# Side-chain swaps in a minibinder against a PTS EIIA type-4 domain-containing protein

The target was a PTS EIIA type-4 domain-containing protein from Lactobacillaceae, or possibly one domain of it.

Target sequence: MVNILLLSHGPFCEGLLASLEMIAGPQKNIQALQLHAGQSPDDYRDKVDEALVALRGETMVFIDLKGGTPYNTAGFLKSKYSFDLITGMNLPMLISVLTMRTEESSVAELSKIALDPLNAGIELINLSENGGKKHAKLSLNKD

Starting binder sequence: SRLERYKAMLEADPEAAYTQIEEDFDAVFKHWFAEPGEEGAENAPPPGELSEEQLAEIKEFFDTFDEIQAEPIYQEAMRRVLRSQ

Every structure and binding effect described here was predicted by computer, not measured.

## Helix 3 and the target's D42 and R45

The first mutant carried two swaps in the binder's helix 3, L to D at position 55 and K to E at position 59. L55 had rested against the target's S79, while K59 had lain on the target's F76, near the like charge of its R45. With both swaps in place, the binder was predicted to bind the target less well, and the starting design remained the parent sequence. The mutant could not be placed reliably on the target. Acidic side chains may have been poor substitutes for the nonpolar packing of leucine and the lysine stem, but neither swap could be blamed alone.

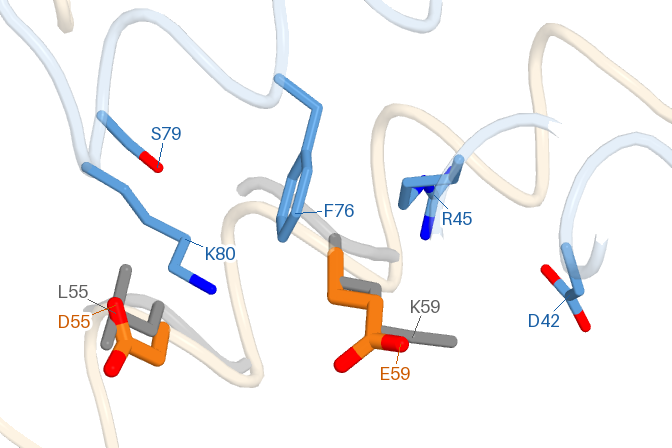
L to D at position 55 and K to E at position 59, with old side chains in gray, new ones in orange, and target residues D42, R45, F76, S79 and K80 in blue. Dashes in these pictures mark polar contacts in a single prediction; the text counts only contacts that most of the models share.

Next came D to Y at position 63, where the aspartate had formed a salt bridge with the target's R45 while sitting near its negatively charged D42. The swap was likely a large setback for predicted binding, and it was dropped. No dependable model of the complex emerged. Losing the salt bridge, adding a bulky ring, or both probably outweighed any relief from repulsion.

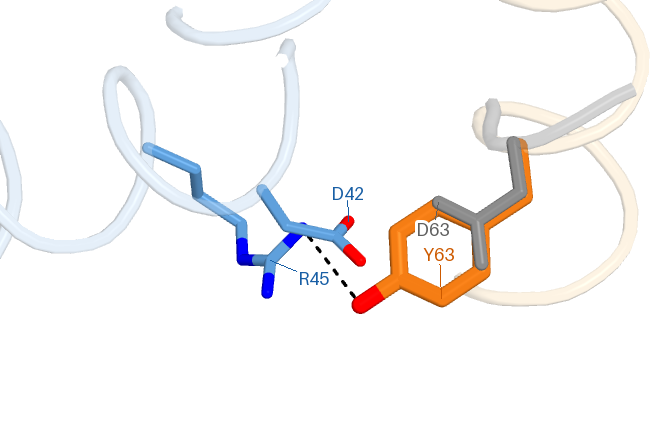
D to Y at position 63, beside target residues D42 and R45.

## Around the target's N72 and F76

In helix 2, F to Q at position 25 replaced a ring that had leaned on the target's Y71 and N72. When introduced into this binder, the swap improved predicted binding, and the mutant became the parent sequence. Q25 still lay against the target's Y71 and now made a hydrogen bond to its N72. Glutamine probably suited the spot because its stem could pack while its amide paired with another amide, which phenylalanine cannot do.

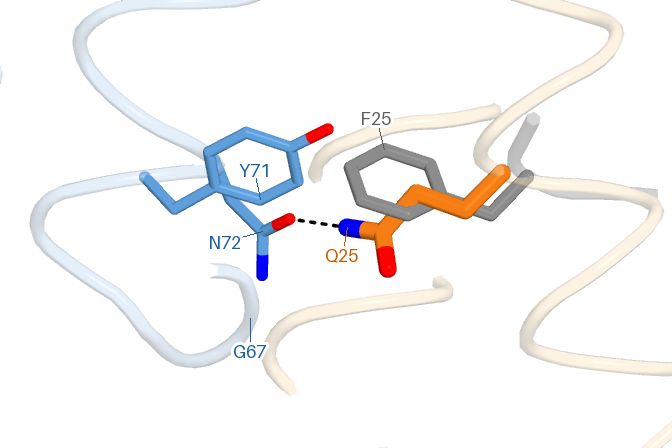
F to Q at position 25, with target residues G67, Y71 and N72.

Back in helix 3, Q to M at position 69 removed an amide that had hydrogen-bonded to the target's N72. The computed affinity roughly equalled that of the parent sequence, which was kept. M69 settled against the target's G67, and the binder's I58 lost touch with the target's S79. The new packing may have offset the missing hydrogen bond, or that bond may have been worth little.

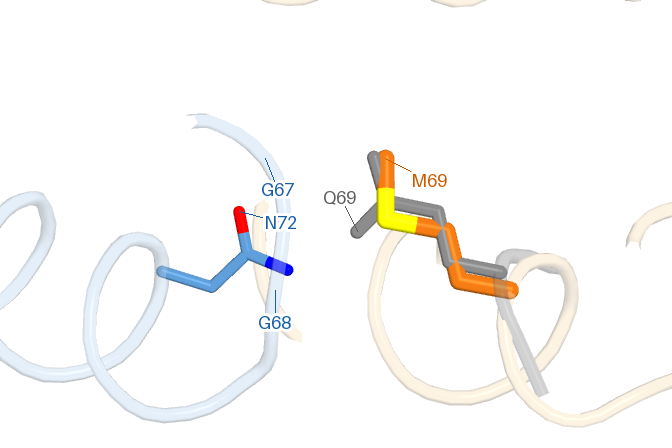
Q to M at position 69, with target residues G67, G68 and N72.

Another mutant changed the same partner of the target's N72, with Q to Y at position 69. As far as predicted binding went, this swap was detrimental, so glutamine stayed. The binder's position on the target was too uncertain to read contacts from. Since methionine had been tolerated, tyrosine's rigid bulk was a likelier cause than the loss of the amide.

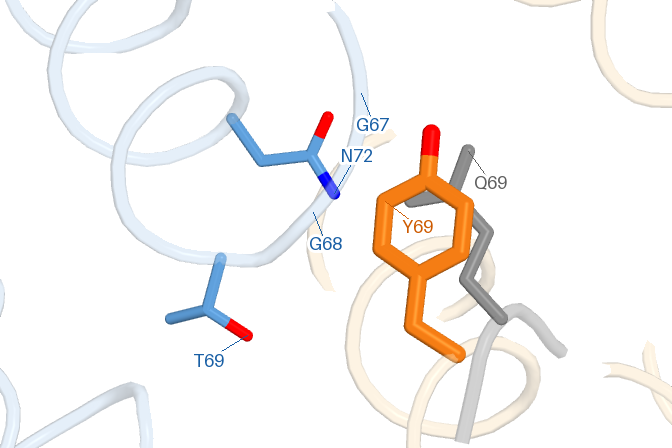
Q to Y at position 69, with target residues G67, G68, T69 and N72.

The swap of I to L at position 58 reshaped a helix 3 side chain that had touched the target's F76 and S79. With leucine in place, the binder was expected to bind about as well as before, and the parent sequence stood. L58 reached only the target's F76, suggesting that the serine contact was dispensable at this position.

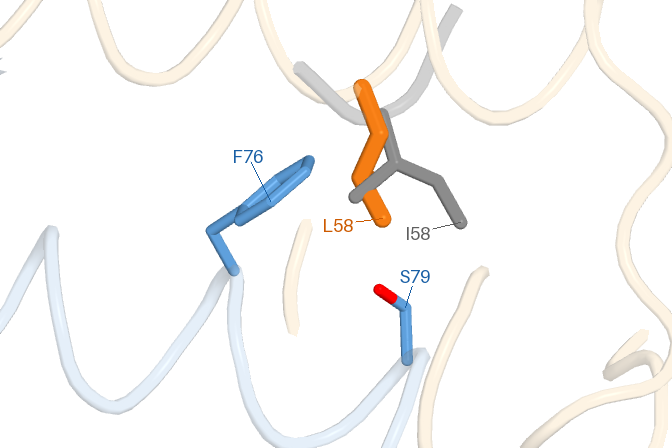
I to L at position 58, facing target residues F76 and S79.

One helical turn along, F to H at position 62 altered a ring that had lain across the target's N72, G75 and F76. This was likely a severe setback for computed binding, and phenylalanine was retained. The mutant gave no trustworthy bound arrangement. Glycine leaves a shallow hollow on a helix that a flat, nonpolar ring can cover, and the smaller, more polar histidine probably covered it poorly.

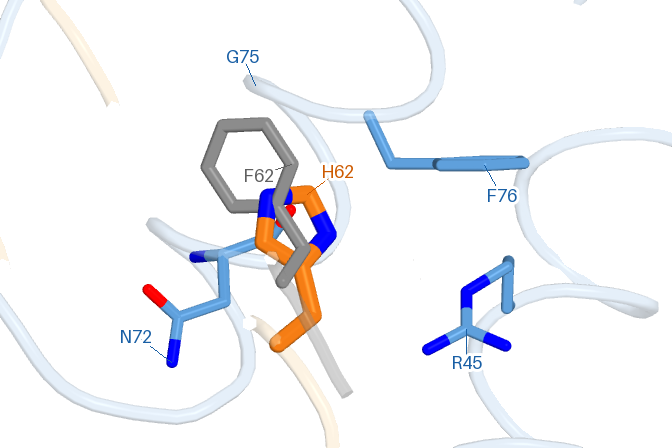
F to H at position 62, with target residues R45, N72, G75 and F76.

## Across helices 2 and 3

In helix 2, T to I at position 19 changed a residue with no lasting contact to the target. Once introduced, it had essentially no effect on predicted binding and was not carried forward. I19 did not engage the target either, which probably explained the indifference.

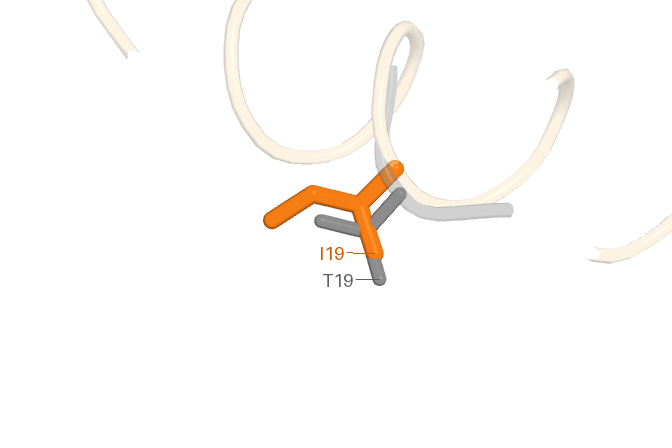
T to I at position 19, with no target residue near enough to be drawn.

The swap of D to A at position 66 shortened a helix 3 residue that had packed against the target's P41 and N72 and hydrogen-bonded to its T69 and N72. The modelled affinity trailed that of the parent sequence, so aspartate stayed. A66 merely rested on the target's N72, although the binder's Q69 gained a contact with the target's G67. A methyl group cannot accept hydrogen bonds, and their loss, along with the shorter reach, was the likely cost.

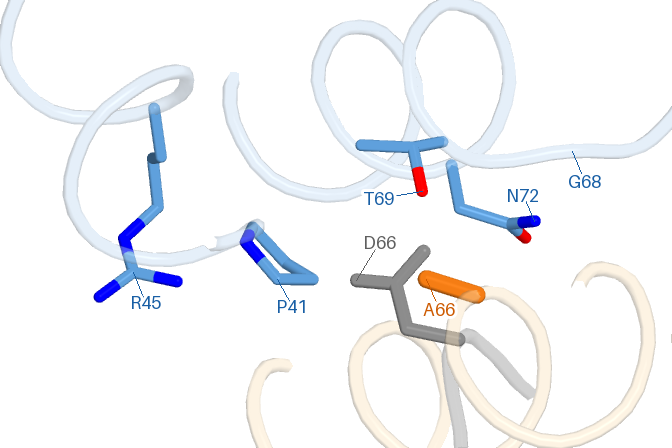
D to A at position 66, among target residues P41, R45, G68, T69 and N72.

In helix 2, F to I at position 29 replaced a ring that had spanned the target's Y71, G75 and L85. With isoleucine there, the binder was predicted to bind more weakly, and the swap was set aside. I29 touched only the target's Y71, and the binder's I58 came away from the target's S79. Isoleucine branches close to the backbone and may have lacked the reach or shape to cover the target's G75.

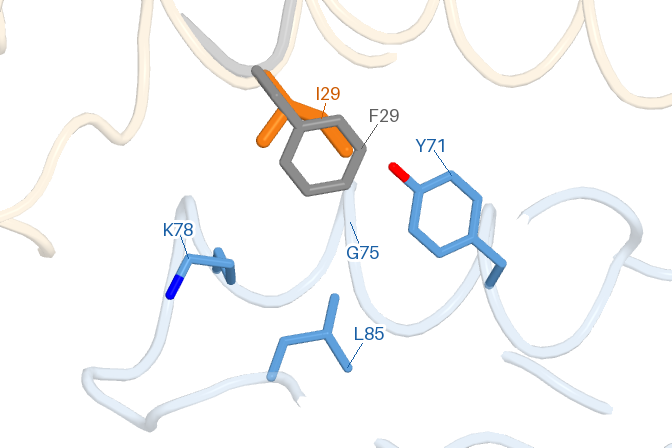
F to I at position 29, with target residues Y71, G75, K78 and L85.

On the same helix, D to Y at position 26 changed the salt-bridge partner of the target's K66. The swap was likely a setback for predicted affinity and was not kept. Y26 found no stable contact on the target, so the binder had apparently given up a charge pair for nothing in return.

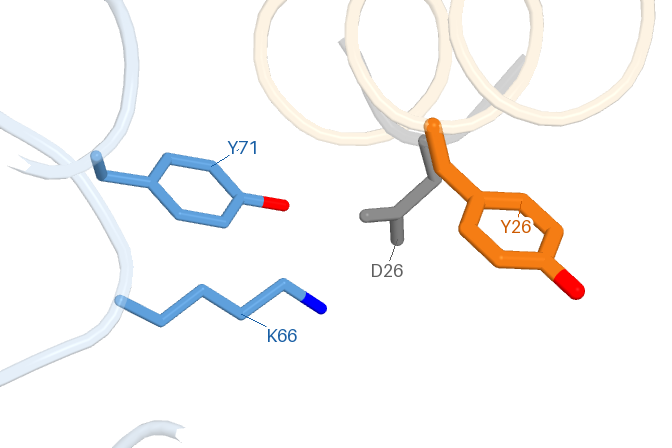
D to Y at position 26, near target residues K66 and Y71.

A double mutant combined F to N at position 29 with F to H at position 62. The first ring had touched the target's Y71, G75 and L85, and the second its N72, G75 and F76. Introduced together, the swaps greatly impaired predicted binding, and the parent sequence was unchanged. The complex could not be modelled with confidence. Polar side chains probably suited this patch badly, but H62 alone had already been very damaging, so the share due to N29 was unknown.

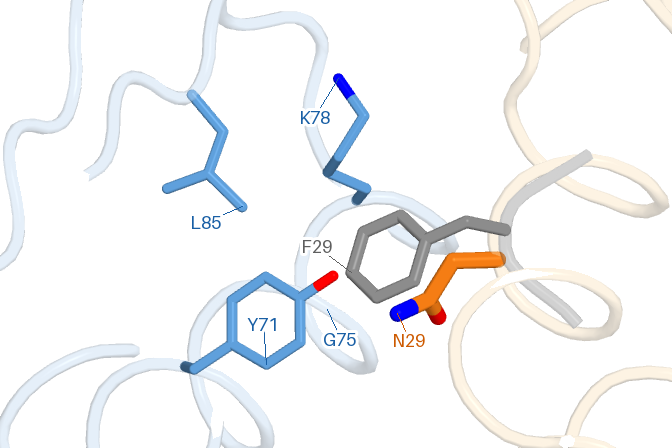
F to N at position 29, with the mutant laid onto the parent's pose beside target residues Y71, G75, K78 and L85.

Another pair joined F to M at position 29 with F to M at position 65. F29 had covered the target's Y71, G75 and L85, whereas F65, in helix 3, had only grazed its N72. The predicted affinity conferred by the pair far exceeded that of the parent sequence, and this mutant took its place. M29 packed against the target's G75 alone, M65 still just brushed its N72, and the binder's I58 lost contact with the target's S79. These sparser contacts did not explain the gain. Flexible methionines may have let the helices seat more comfortably, but neither swap was tested alone.

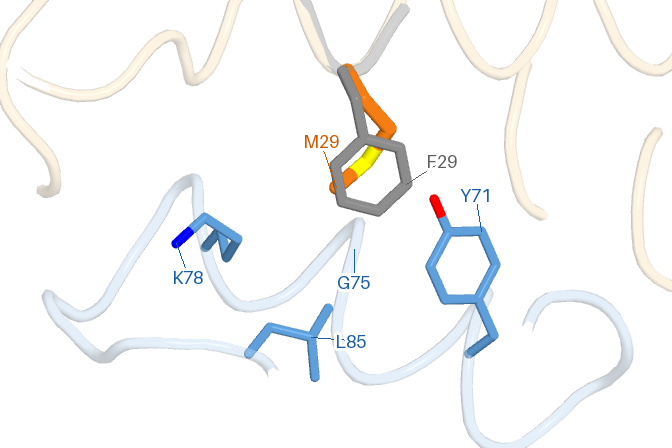
F to M at position 29, with target residues Y71, G75, K78 and L85.

In this new background, Q to F at position 25 restored the starting residue, where glutamine had touched the target's Y71 and hydrogen-bonded to its N72. For modelled binding, the reversal was detrimental, and Q25 stayed. F25 packed against both target residues without the hydrogen bond, and the binder's D66 lost its bond to the target's T69. The comparison had now favored glutamine in both directions, supporting the idea that the target's N72 preferred a polar partner here.

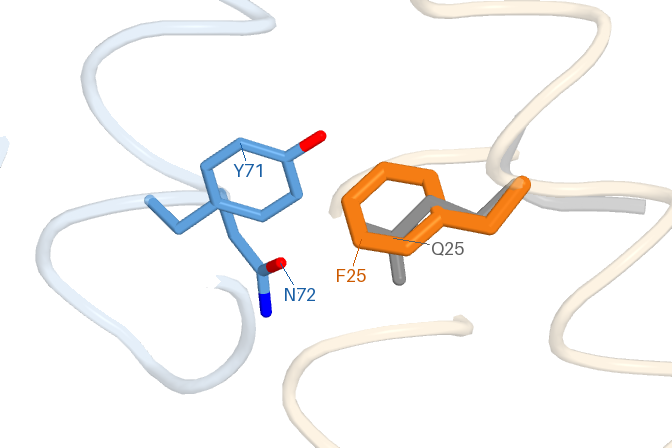
Q to F at position 25, beside target residues Y71 and N72.

The next mutant made two swaps in helix 2, M to Y at position 29 and F to E at position 33. M29 had sat on the target's G75, and F33 against its K78 and S79. With both in place, the binder was expected to bind less well, and neither was kept. Y29 packed against the target's Y71, G75 and K78 and hydrogen-bonded to the backbone of its Y71 and G75, while E33 formed a salt bridge with its K78. The binder's I58 regained the target's S79, and the binder's E35 no longer sat near the like-charged target D84. However, P47 in the binder's loop lost the target's Y81 and S82. Losing that packing and the F33 ring may have outweighed the new polar bonds, which must compete with water, though the swaps could not be judged separately.

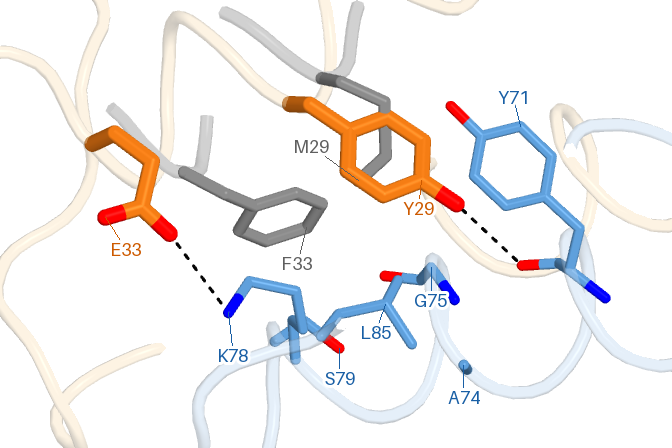
M to Y at position 29 and F to E at position 33, with target residues Y71, A74, G75, K78, S79 and L85.

## The loop and helix 3

In the loop between helices 2 and 3, L to Y at position 50 changed a residue that had rested on the target's S79. As far as computed binding went, the swap was beneficial, and the mutant became the parent sequence. Y50 kept the same contact, and the binder's F33 now also reached the target's G75. The larger ring may have helped indirectly, by settling the loop and the neighboring part of helix 2.

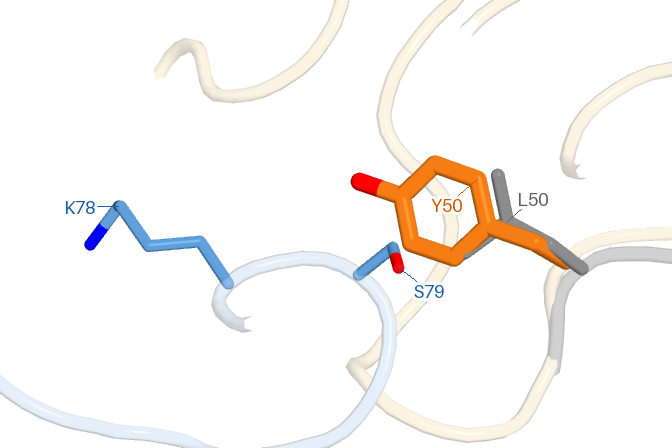
L to Y at position 50, near target residues K78 and S79.

In helix 3, M to H at position 65 replaced a side chain that had only skimmed the target's N72. The swap was likely a setback for predicted binding, so methionine remained. H65 hydrogen-bonded to the target's N72, and the binder's K59 gained a salt bridge with the target's D42. Those gains did not account for the result, although stripping water from a polar ring may have cost more than they repaid.

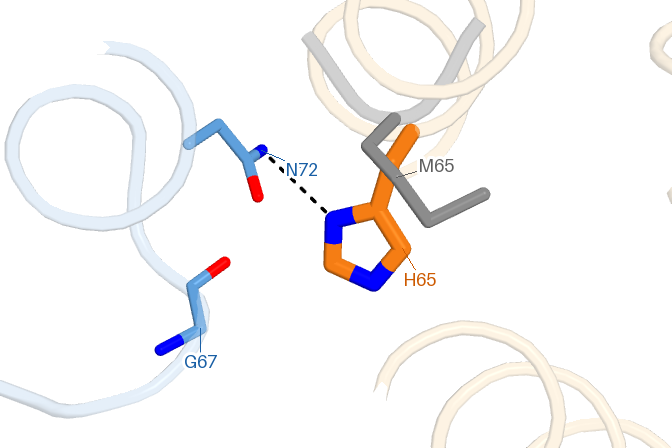
M to H at position 65, with target residues G67 and N72.

## The whole interface

The best design overall carried F to Q at position 25, F to M at positions 29 and 65, and L to Y at position 50. It was predicted to bind far better than the starting design, and its interface was modelled with confidence.

Final binder sequence: SRLERYKAMLEADPEAAYTQIEEDQDAVMKHWFAEPGEEGAENAPPPGEYSEEQLAEIKEFFDTMDEIQAEPIYQEAMRRVLRSQ

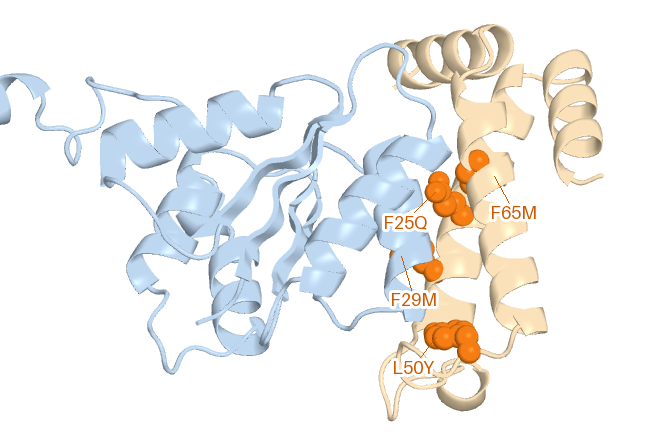
The whole final complex, with the target in pale blue, the binder in pale orange, and side chains that differ from the start as orange spheres.

The predictions favored nonpolar cover over the target's G75 and F76. On the binder, that meant phenylalanine at position 62, isoleucine or leucine at 58, and methionines at 29 and 65, which were supported only as a pair. Toward the target's S79, they favored tyrosine at binder position 50 and, less certainly, keeping F33. In the binder's loop, P47 lay against the target's K80, Y81 and S82, and G48 made a backbone-to-backbone hydrogen bond with the target's S79, though neither was varied.

Around this patch, the predictions favored matched polar partners. The binder's Q25 and D66 hydrogen-bonded to the target's N72, position 69 accepted a flexible glutamine or methionine, and the binder's D26 and D63 paired with the target's K66 and R45, respectively. The predictions disfavored tyrosine at binder positions 26, 63 and 69, histidine at 62 and 65, phenylalanine at 25, isoleucine at 29 and alanine at 66, as well as the combinations of D55 with E59 and Y29 with E33. Extra hydrogen bonds and salt bridges did not raise predicted affinity when they came at the expense of nonpolar side chains at positions 29 and 33, or at 65.